Designing a nanobody against a Pseudomonas DUF3509 protein

The target is a DUF3509 domain-containing protein from Pseudomonas, possibly a single domain of it. Its site combines a beta strand, the loops at either end and the face of a neighbouring helix.

Target sequence: MSTDVSAPVLTYMKSQFLPLGFQVLEESEKGFAVRIFNQQSGITILEARRNSSPYQMSQAEAQVWVTGIKREIDNQFDIRRKNSLAKV

Starting nanobody (VHH): QVQLVESGGGLVQPGGSLRLSCAASGFTLSLYSMTWVRQAPGKGPEWIATIDADDDPEYDDSTKGRFTISRDNAKNTLYLQMTSLKPEDTALYYCAKTVLEIDADTVTRKLYRGPGTQVTVSS

A model of the two together, with the target as the first chain:
Amino acid sequence: MSTDVSAPVLTYMKSQFLPLGFQVLEESEKGFAVRIFNQQSGITILEARRNSSPYQMSQAEAQVWVTGIKREIDNQFDIRRKNSLAKV
Amino acid sequence: QVQLVESGGGLVQPGGSLRLSCAASGFTLSLYSMTWVRQAPGKGPEWIATIDADDDPEYDDSTKGRFTISRDNAKNTLYLQMTSLKPEDTALYYCAKTVLEIDADTVTRKLYRGPGTQVTVSS
Repeated sequence: MSTDVSAPVLTYMKSQFLPLGFQVLEESEKGFAVRIFNQQSGITILEARRNSSPYQMSQAEAQVWVTGIKREIDNQFDIRRKNSLAKV
Repeated sequence: QVQLVESGGGLVQPGGSLRLSCAASGFTLSLYSMTWVRQAPGKGPEWIATIDADDDPEYDDSTKGRFTISRDNAKNTLYLQMTSLKPEDTALYYCAKTVLEIDADTVTRKLYRGPGTQVTVSS
């Protein structure tokens, strides 16, 4: 899926995740999906989906969505650190 | 475009072995954490094993020591090697990746999975 986005909120969202990568996997009137990834390794941090149109998404809705993903990324980093220490 | 197709299931006697395969297309399997899940008739889904992008596996206690998760990145394929099979291992087995659904302020973890492959352990 190309990272060439047509919805303005997706461009805004991409900027909010730097320096992490932001790849649009799917984009339609029914929803969109993105991959958040480490740009140096290519490894996926998470994949997220919204089941409603990005073309009618307000800036406020985009900020809520971004905040939700950032909270989940923080949770995953904490879990991964714990698991890595446990395995060592 | 994204597809996961499981195979390798079948009928096997208790104590037997099977290797399940999961062919992935439309994405690079090695860049994701990948999971095996099973579902027996009348039961909810049960997590079996996860292998992360660093090839570090993690197992549910009930299958630890009997099942081995692995992958072949060149073939874009995930595996589950099962040994010492028991009747309680009878289930439909799926490989999956996790996708977060975020609608408004609700976050739900969903499994993107294939159709599954049936494993039946019968004496």

Every structure and every effect on binding here is computed, not measured. Residues are numbered sequentially along each chain, without an antibody numbering scheme. Target residues are identified as such, and all others are the binder's.

At the start, L100 and I102 in CDR3 pair their backbones with target strand residues E47 and R49, while their side chains reach the helix. K97 and R109 form salt bridges with target E47 and E72, respectively. L31 and Y32 in CDR1 and A53 in CDR2 meet the target's G42–T44 loop. Each step mutates the best design so far, called the parent.

1. Briefly, what do D52→W, I102→W and D103→Q do to predicted binding? They impair it. W52 in CDR2 gains contact with target R80, as do D54 and D56 through salt bridges. However, W102 loses target I69 and the hydrogen bond to target W65, while Q103 loses the bond to target N51. These CDR3 losses may outweigh the gains, and the parent stays.

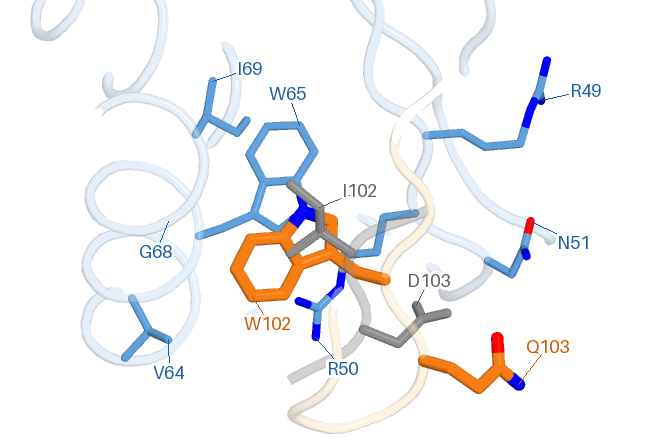
I102→W and D103→Q near target R49, N51, W65 and I69, with old side chains gray, new ones orange and target residues blue. These views use one predicted model apiece and draw its polar contacts as dashes; a bond that most other predictions lack is treated as absent in the text.

2. Is the R109→Y variant predicted to bind worse than the parent? No, they're comparable. Tyrosine trades the salt bridge with target E72 for a hydrogen bond and packing, and the pose shifts, with framework W47 meeting target K82. The exchange seems roughly even, and the parent is kept.

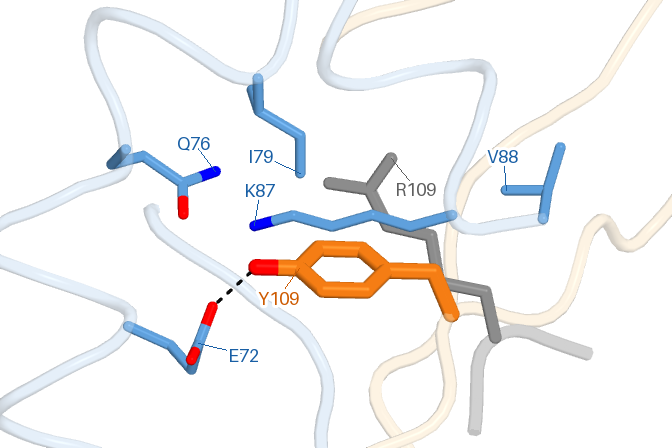
R109→Y with target E72, Q76 and I79.

3. Does D103→E represent an improvement in modelled binding? Yes, an improvement. Aspartate bonds only to the backbone of target N51. Glutamate keeps that hydrogen bond, adds one to target S52 and rests against target R50 and N51. Its extra methylene probably lets the same charge reach further along this loop. The variant becomes the parent.

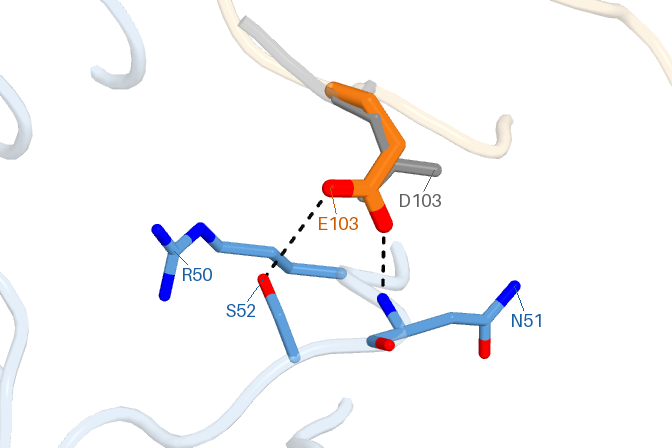
D103→E with target R50, N51 and S52.

4. Could you tell me whether D56→N, I102→Y and V107→A improve affinity? No, predicted affinity drops sharply. N56 in CDR2 loses the parent's salt bridge to target K87, and the small A107 in CDR3 no longer reaches target E72. Y102 still lies against target W65 and I69 but lacks the hydrogen bond to the former. Any of these losses could contribute, and none of the mutations is kept.

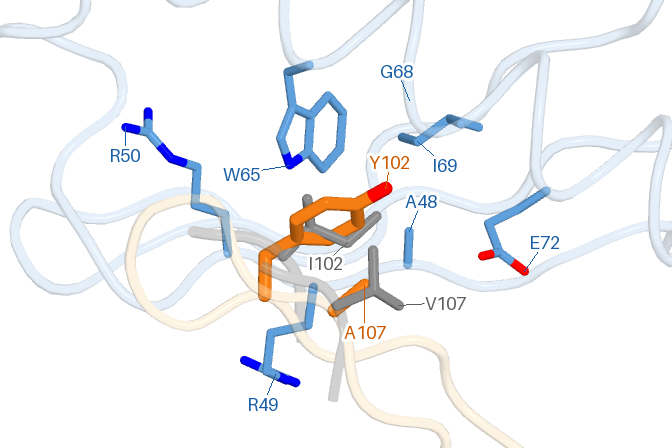
I102→Y and V107→A with target W65, I69 and E72.

5. Do A53→M, E101→G, A104→H and R109→W leave binding unchanged? No, computed binding goes far down. In the parent, A53 touches target I43, E101 bonds to target N51, A104 grazes target V64 and R109 pairs with target E72. The variant cannot be placed reliably, so it is dropped without a structural explanation.

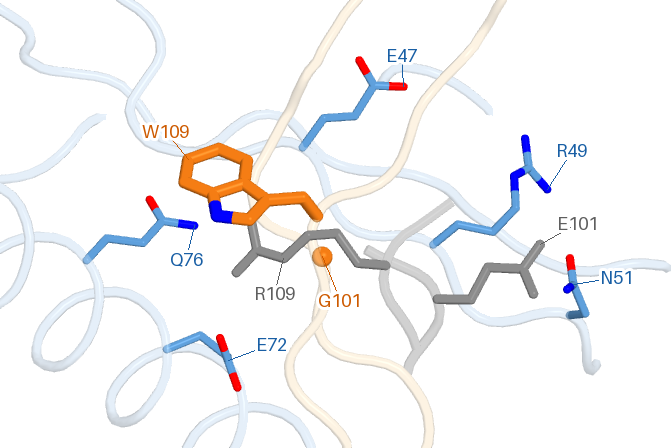
R109→W and E101→G laid onto the parent's pose, with target R49, N51 and E72.

6. Should the combination of L31→H, E103→Q and A104→F be avoided? Yes, predicted binding drops steeply. H31 keeps leucine's contacts and adds a hydrogen bond to target G42, while F104 only skims the surface. Q103 loses its charge and its bond to target S52, and V99 leaves target E47. Those losses are plausible causes, though neither is isolated. The parent stands.

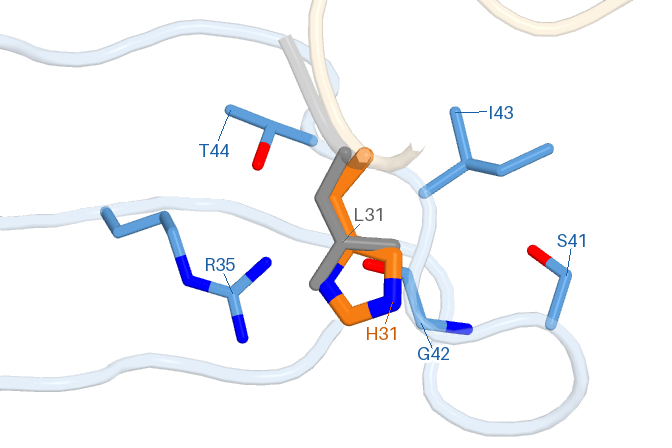
L31→H with target R35, G42 and T44.

7. In short, how do L31→I, L100→Q and I102→L affect modelled binding? They impair it severely and are discarded. No dependable pose emerges to compare with the parent's hold on the target loop and strand. Polar glutamine may suit target L46 and A48 less well than L100 does, but that is conjecture.

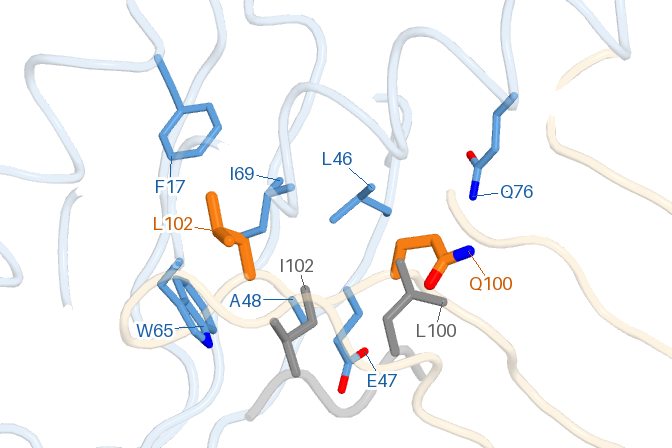
I102→L and L100→Q laid onto the parent's pose, with target L46, A48, W65 and I69.

8. Is the variant with L31→H, D56→N, D105→G and V107→A expected to bind worse than the parent? Yes, worse. H31 and A107 preserve the earlier contacts, and position 105 in CDR3 remains peripheral. Neutral N56 again gives up the salt bridge to target K87, and L100 slips off target L46. Either could matter, and the parent is retained.

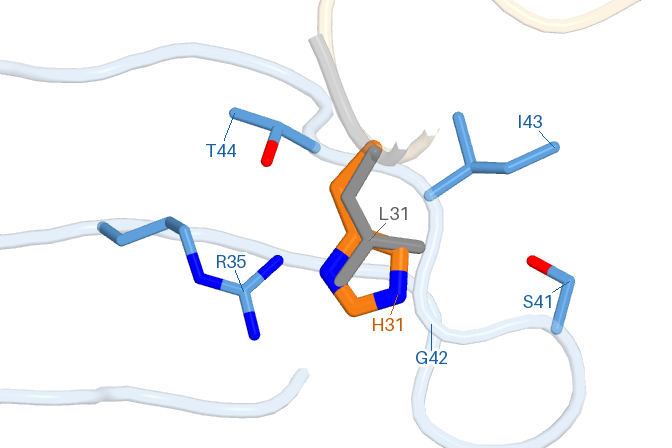
L31→H beside target G42, I43 and T44.

9. Does I102→Y alone represent an improvement in predicted binding? No, a regression. Tyrosine retains isoleucine's backbone bonds to target R49 and W65 and its packing against target W65 and I69, and it adds target G68. The contacts do not explain the decline. The parent keeps I102.

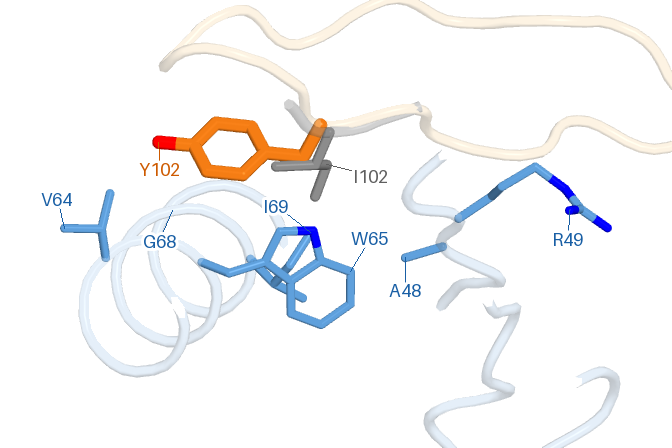
I102→Y with target R49, W65, G68 and I69.

10. Would you say that A53→S, D56→W and K97→H improve affinity? No, computed affinity falls a long way. S53 still touches target I43, but W56 loses the salt bridge to target K87, and H97 loses the one to target E47. Mostly uncharged histidine is probably a poor substitute for lysine beside an acid, though its share is unknown. The set is rejected.

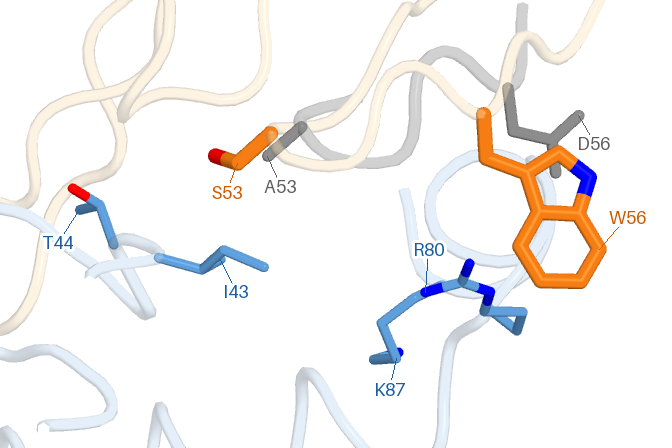
A53→S and D56→W with target I43, R80 and K87.

11. Do E101→Y, E103→R and V107→I leave binding unchanged? No, predicted binding goes down greatly, and the parent stays. The old side chains meet the target's R50–S52 stretch and its E72, but the variant has no trustworthy pose. Arginine at 103 might be repelled by target R50, an idea this step cannot separate from the other changes.

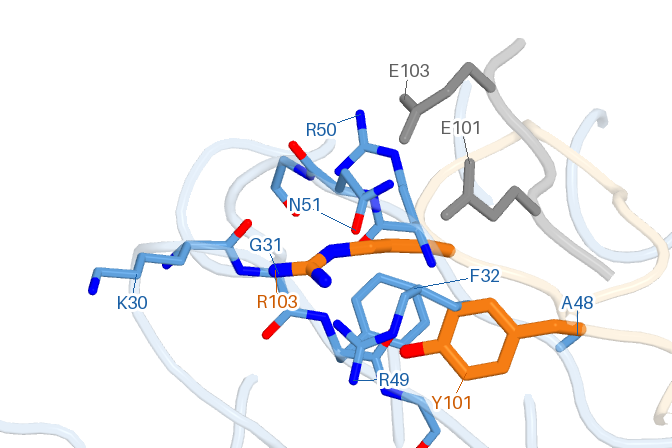
E103→R and E101→Y laid onto the parent's pose, with target R49, R50, N51 and S52.

12. Should I102→E be avoided? Yes, modelled binding drops heavily, so it is not adopted. Isoleucine sits against the hydrophobic target residues W65 and I69, and with glutamate the binder's placement becomes uncertain. This single mutation suggests that the patch tolerates a negative charge poorly, probably because a carboxylate must shed water to enter.

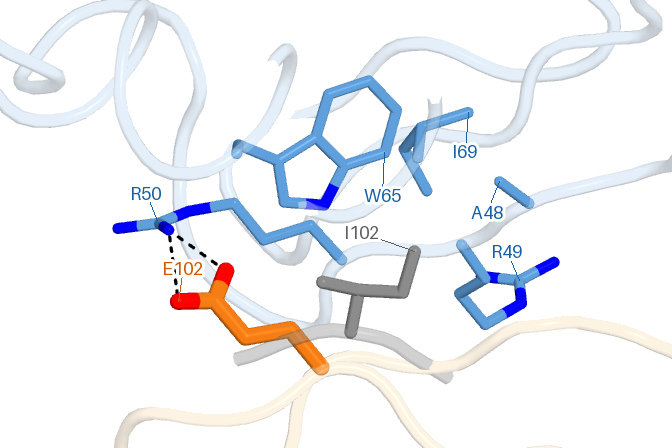
I102→E with target R49, W65 and I69.

13. Briefly, what do A53→L, K97→Y, L100→K and A104→V mean for predicted binding? They impair it badly and are set aside. The mutations remove the lysine that pairs with target E47 and put a charge where L100 meets target L46 and A48. Both look costly, but without a reliable pose the cause remains open.

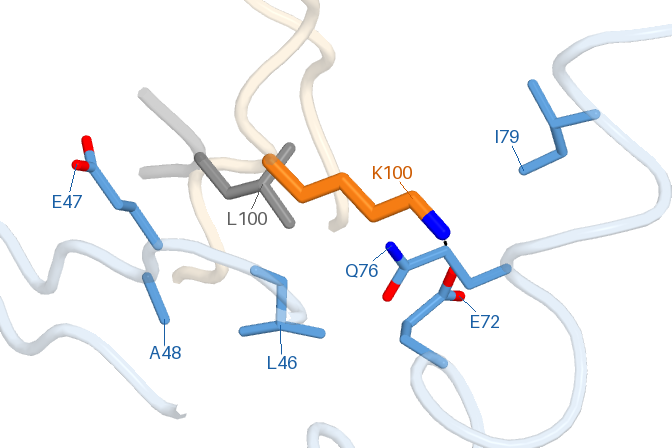
L100→K with target L46, A48 and E72.

14. Is the variant with V99→T, E101→V and V107→A computed to bind worse than the parent? Yes, worse. T99 in CDR3 adds hydrogen bonds to target E47, and A107 still touches target E72, but V101 cannot keep glutamate's bond to target N51. The new polar contacts, including a salt bridge from D52 to target R80, apparently fail to compensate. The parent remains.

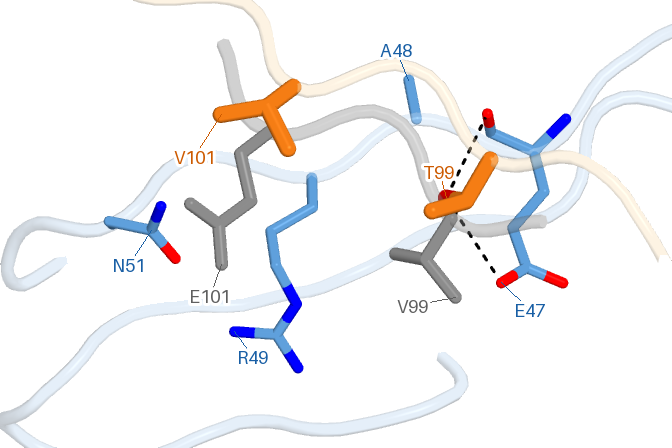
V99→T and E101→V with target E47, R49 and N51.

15. Do L31→H, E101→V and I102→Y represent an improvement in predicted binding? Yes, and all three enter the parent. H31 gains a hydrogen bond to target R35, and V101 exchanges target N51 for packing against target R49. The pose shifts, with Y102 now pairing its backbone with target E47 as well as R49 and spreading across target A48, W65, G68, I69 and E72. L100 leaves target A48 and R49 and reaches target Q76. Each mutation has appeared in a losing variant, so the benefit probably depends on their combination in this new pose.

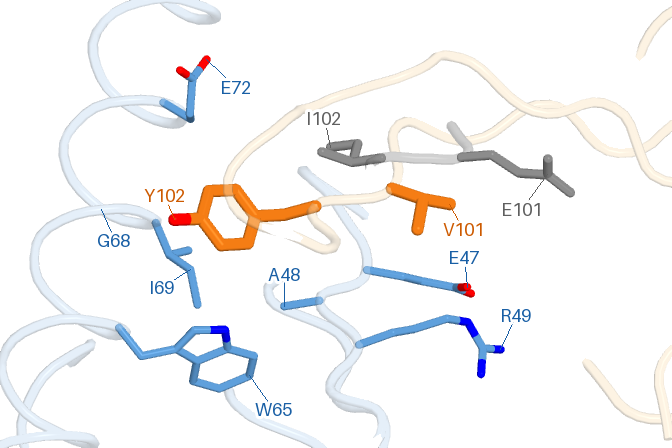
I102→Y and E101→V with target E47, R49, W65 and I69, the old binder laid onto the new pose.

16. Can you tell me whether D54→E, D56→N, D105→G and V107→L improve affinity? Yes, predicted affinity improves, and the set is carried forward. E54 in CDR2 settles against target I43, which aspartate only brushes, and L107 extends from target E72 to target L46 and Q76. Longer side chains may fill the site better. D56 has no salt bridge in this parent, so replacing it may now cost little. Position 105 makes no lasting contact either way.

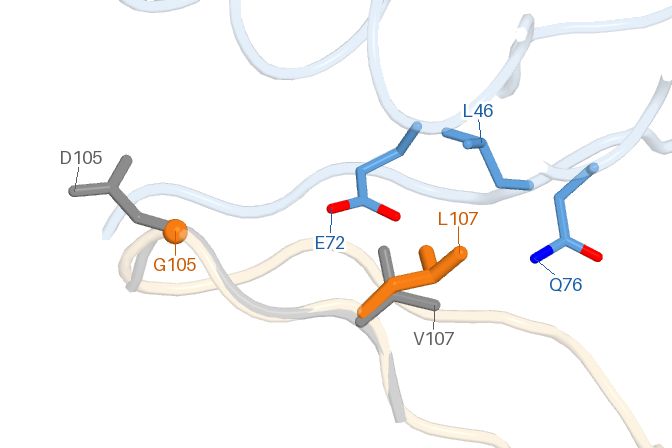
V107→L and D105→G with target L46, E72 and Q76.

17. Do S33→D, D52→Y and T106→R leave binding unchanged? No, computed binding goes up, making this the parent. These positions, in CDR1, CDR2 and CDR3 respectively, have no stable contact with the target before or after, so the contacts leave the gain unexplained.

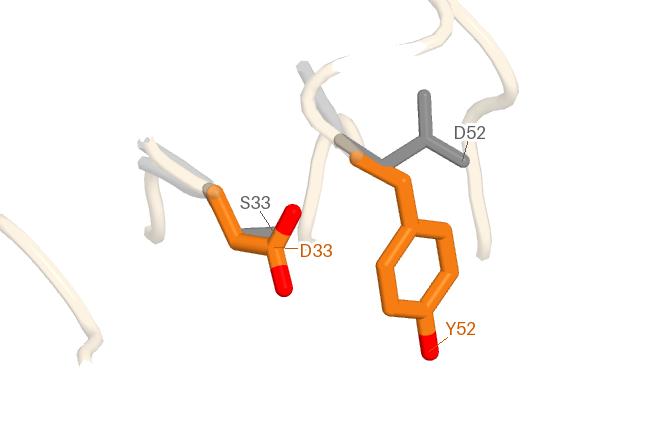
D52→Y and S33→D, with no target residue close enough to draw.

18. Should the combination of E54→N, Y102→D and E103→M be avoided? Yes, expected binding drops sharply. N54 lets go of target I43, and M103 of target R49 and N51. In a shifted pose, D102 gains a salt bridge to target R50 and a hydrogen bond to target W65, but abandons target A48, G68, I69 and E72. The new bonds seem not to repay so much lost packing, and the parent holds.

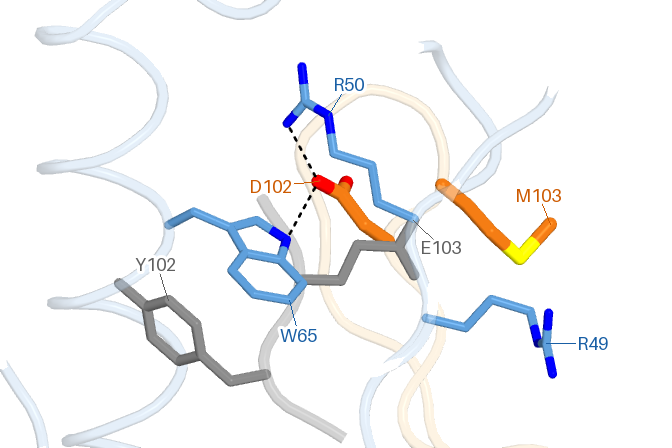
Y102→D and E103→M with target R49, R50 and W65, the old binder laid onto the new pose.

19. In brief, how do S30→Y, A53→L and V101→L affect predicted binding? They impair it and are not kept. Y30 in CDR1 remains marginal, and L53 keeps contact with target I43 while E54 loses it. L101 moves from target R49 to target E47 and A48, and V99 loses target L46. The larger side chains may be displacing their neighbours.

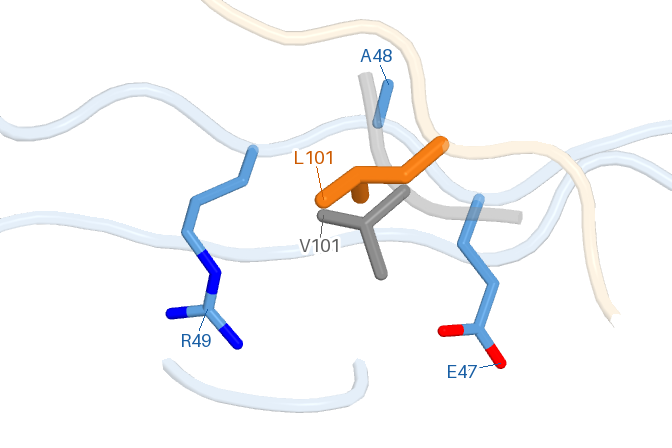
V101→L with target E47, A48 and R49.

The best design comes from step 17 and also carries the mutations of steps 3, 15 and 16. It is predicted to bind far better than the starting nanobody, with a confidently modelled interface.

Final sequence: QVQLVESGGGLVQPGGSLRLSCAASGFTLSHYDMTWVRQAPGKGPEWIATIYAEDNPEYDDSTKGRFTISRDNAKNTLYLQMTSLKPEDTALYYCAKTVLVYEAGRLTRKLYRGPGTQVTVSS

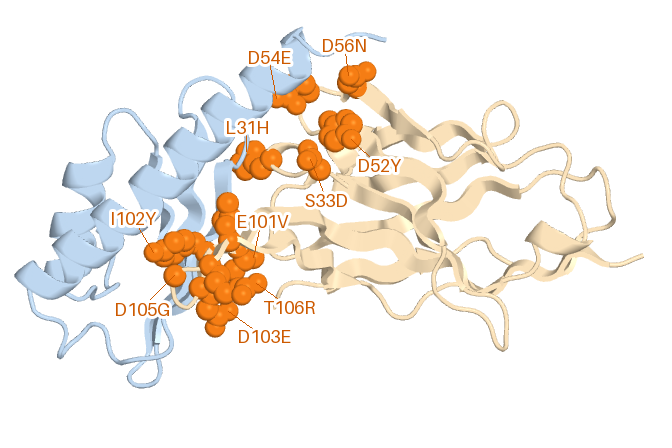
The final complex, with the target pale blue, the binder pale orange and side chains that differ from the start as orange spheres.

The predictions favor a CDR3 that pairs its backbone with target E47 and R49 and covers the strand and helix with hydrophobic side chains: V99, L100, V101, Y102 and L107. Tyrosine at 102 is favored alongside H31 and V101, whereas isoleucine does better in the earlier pose. Around this core, the models favor glutamate at 103 for the target's N51 loop and retain lysine at 97 for target E47. H31 and Y32 hold target R35 and T44, while A53 and E54 rest against target I43.

The predictions argue most directly against an acid at 102. With less certainty, because the mutations come in groups, they also disfavor polar or charged residues at 100, replacing K97 or E103, and shrinking 107 to alanine. Extra contacts do not guarantee better predicted binding, so each side chain is best judged with its neighbours and its pose.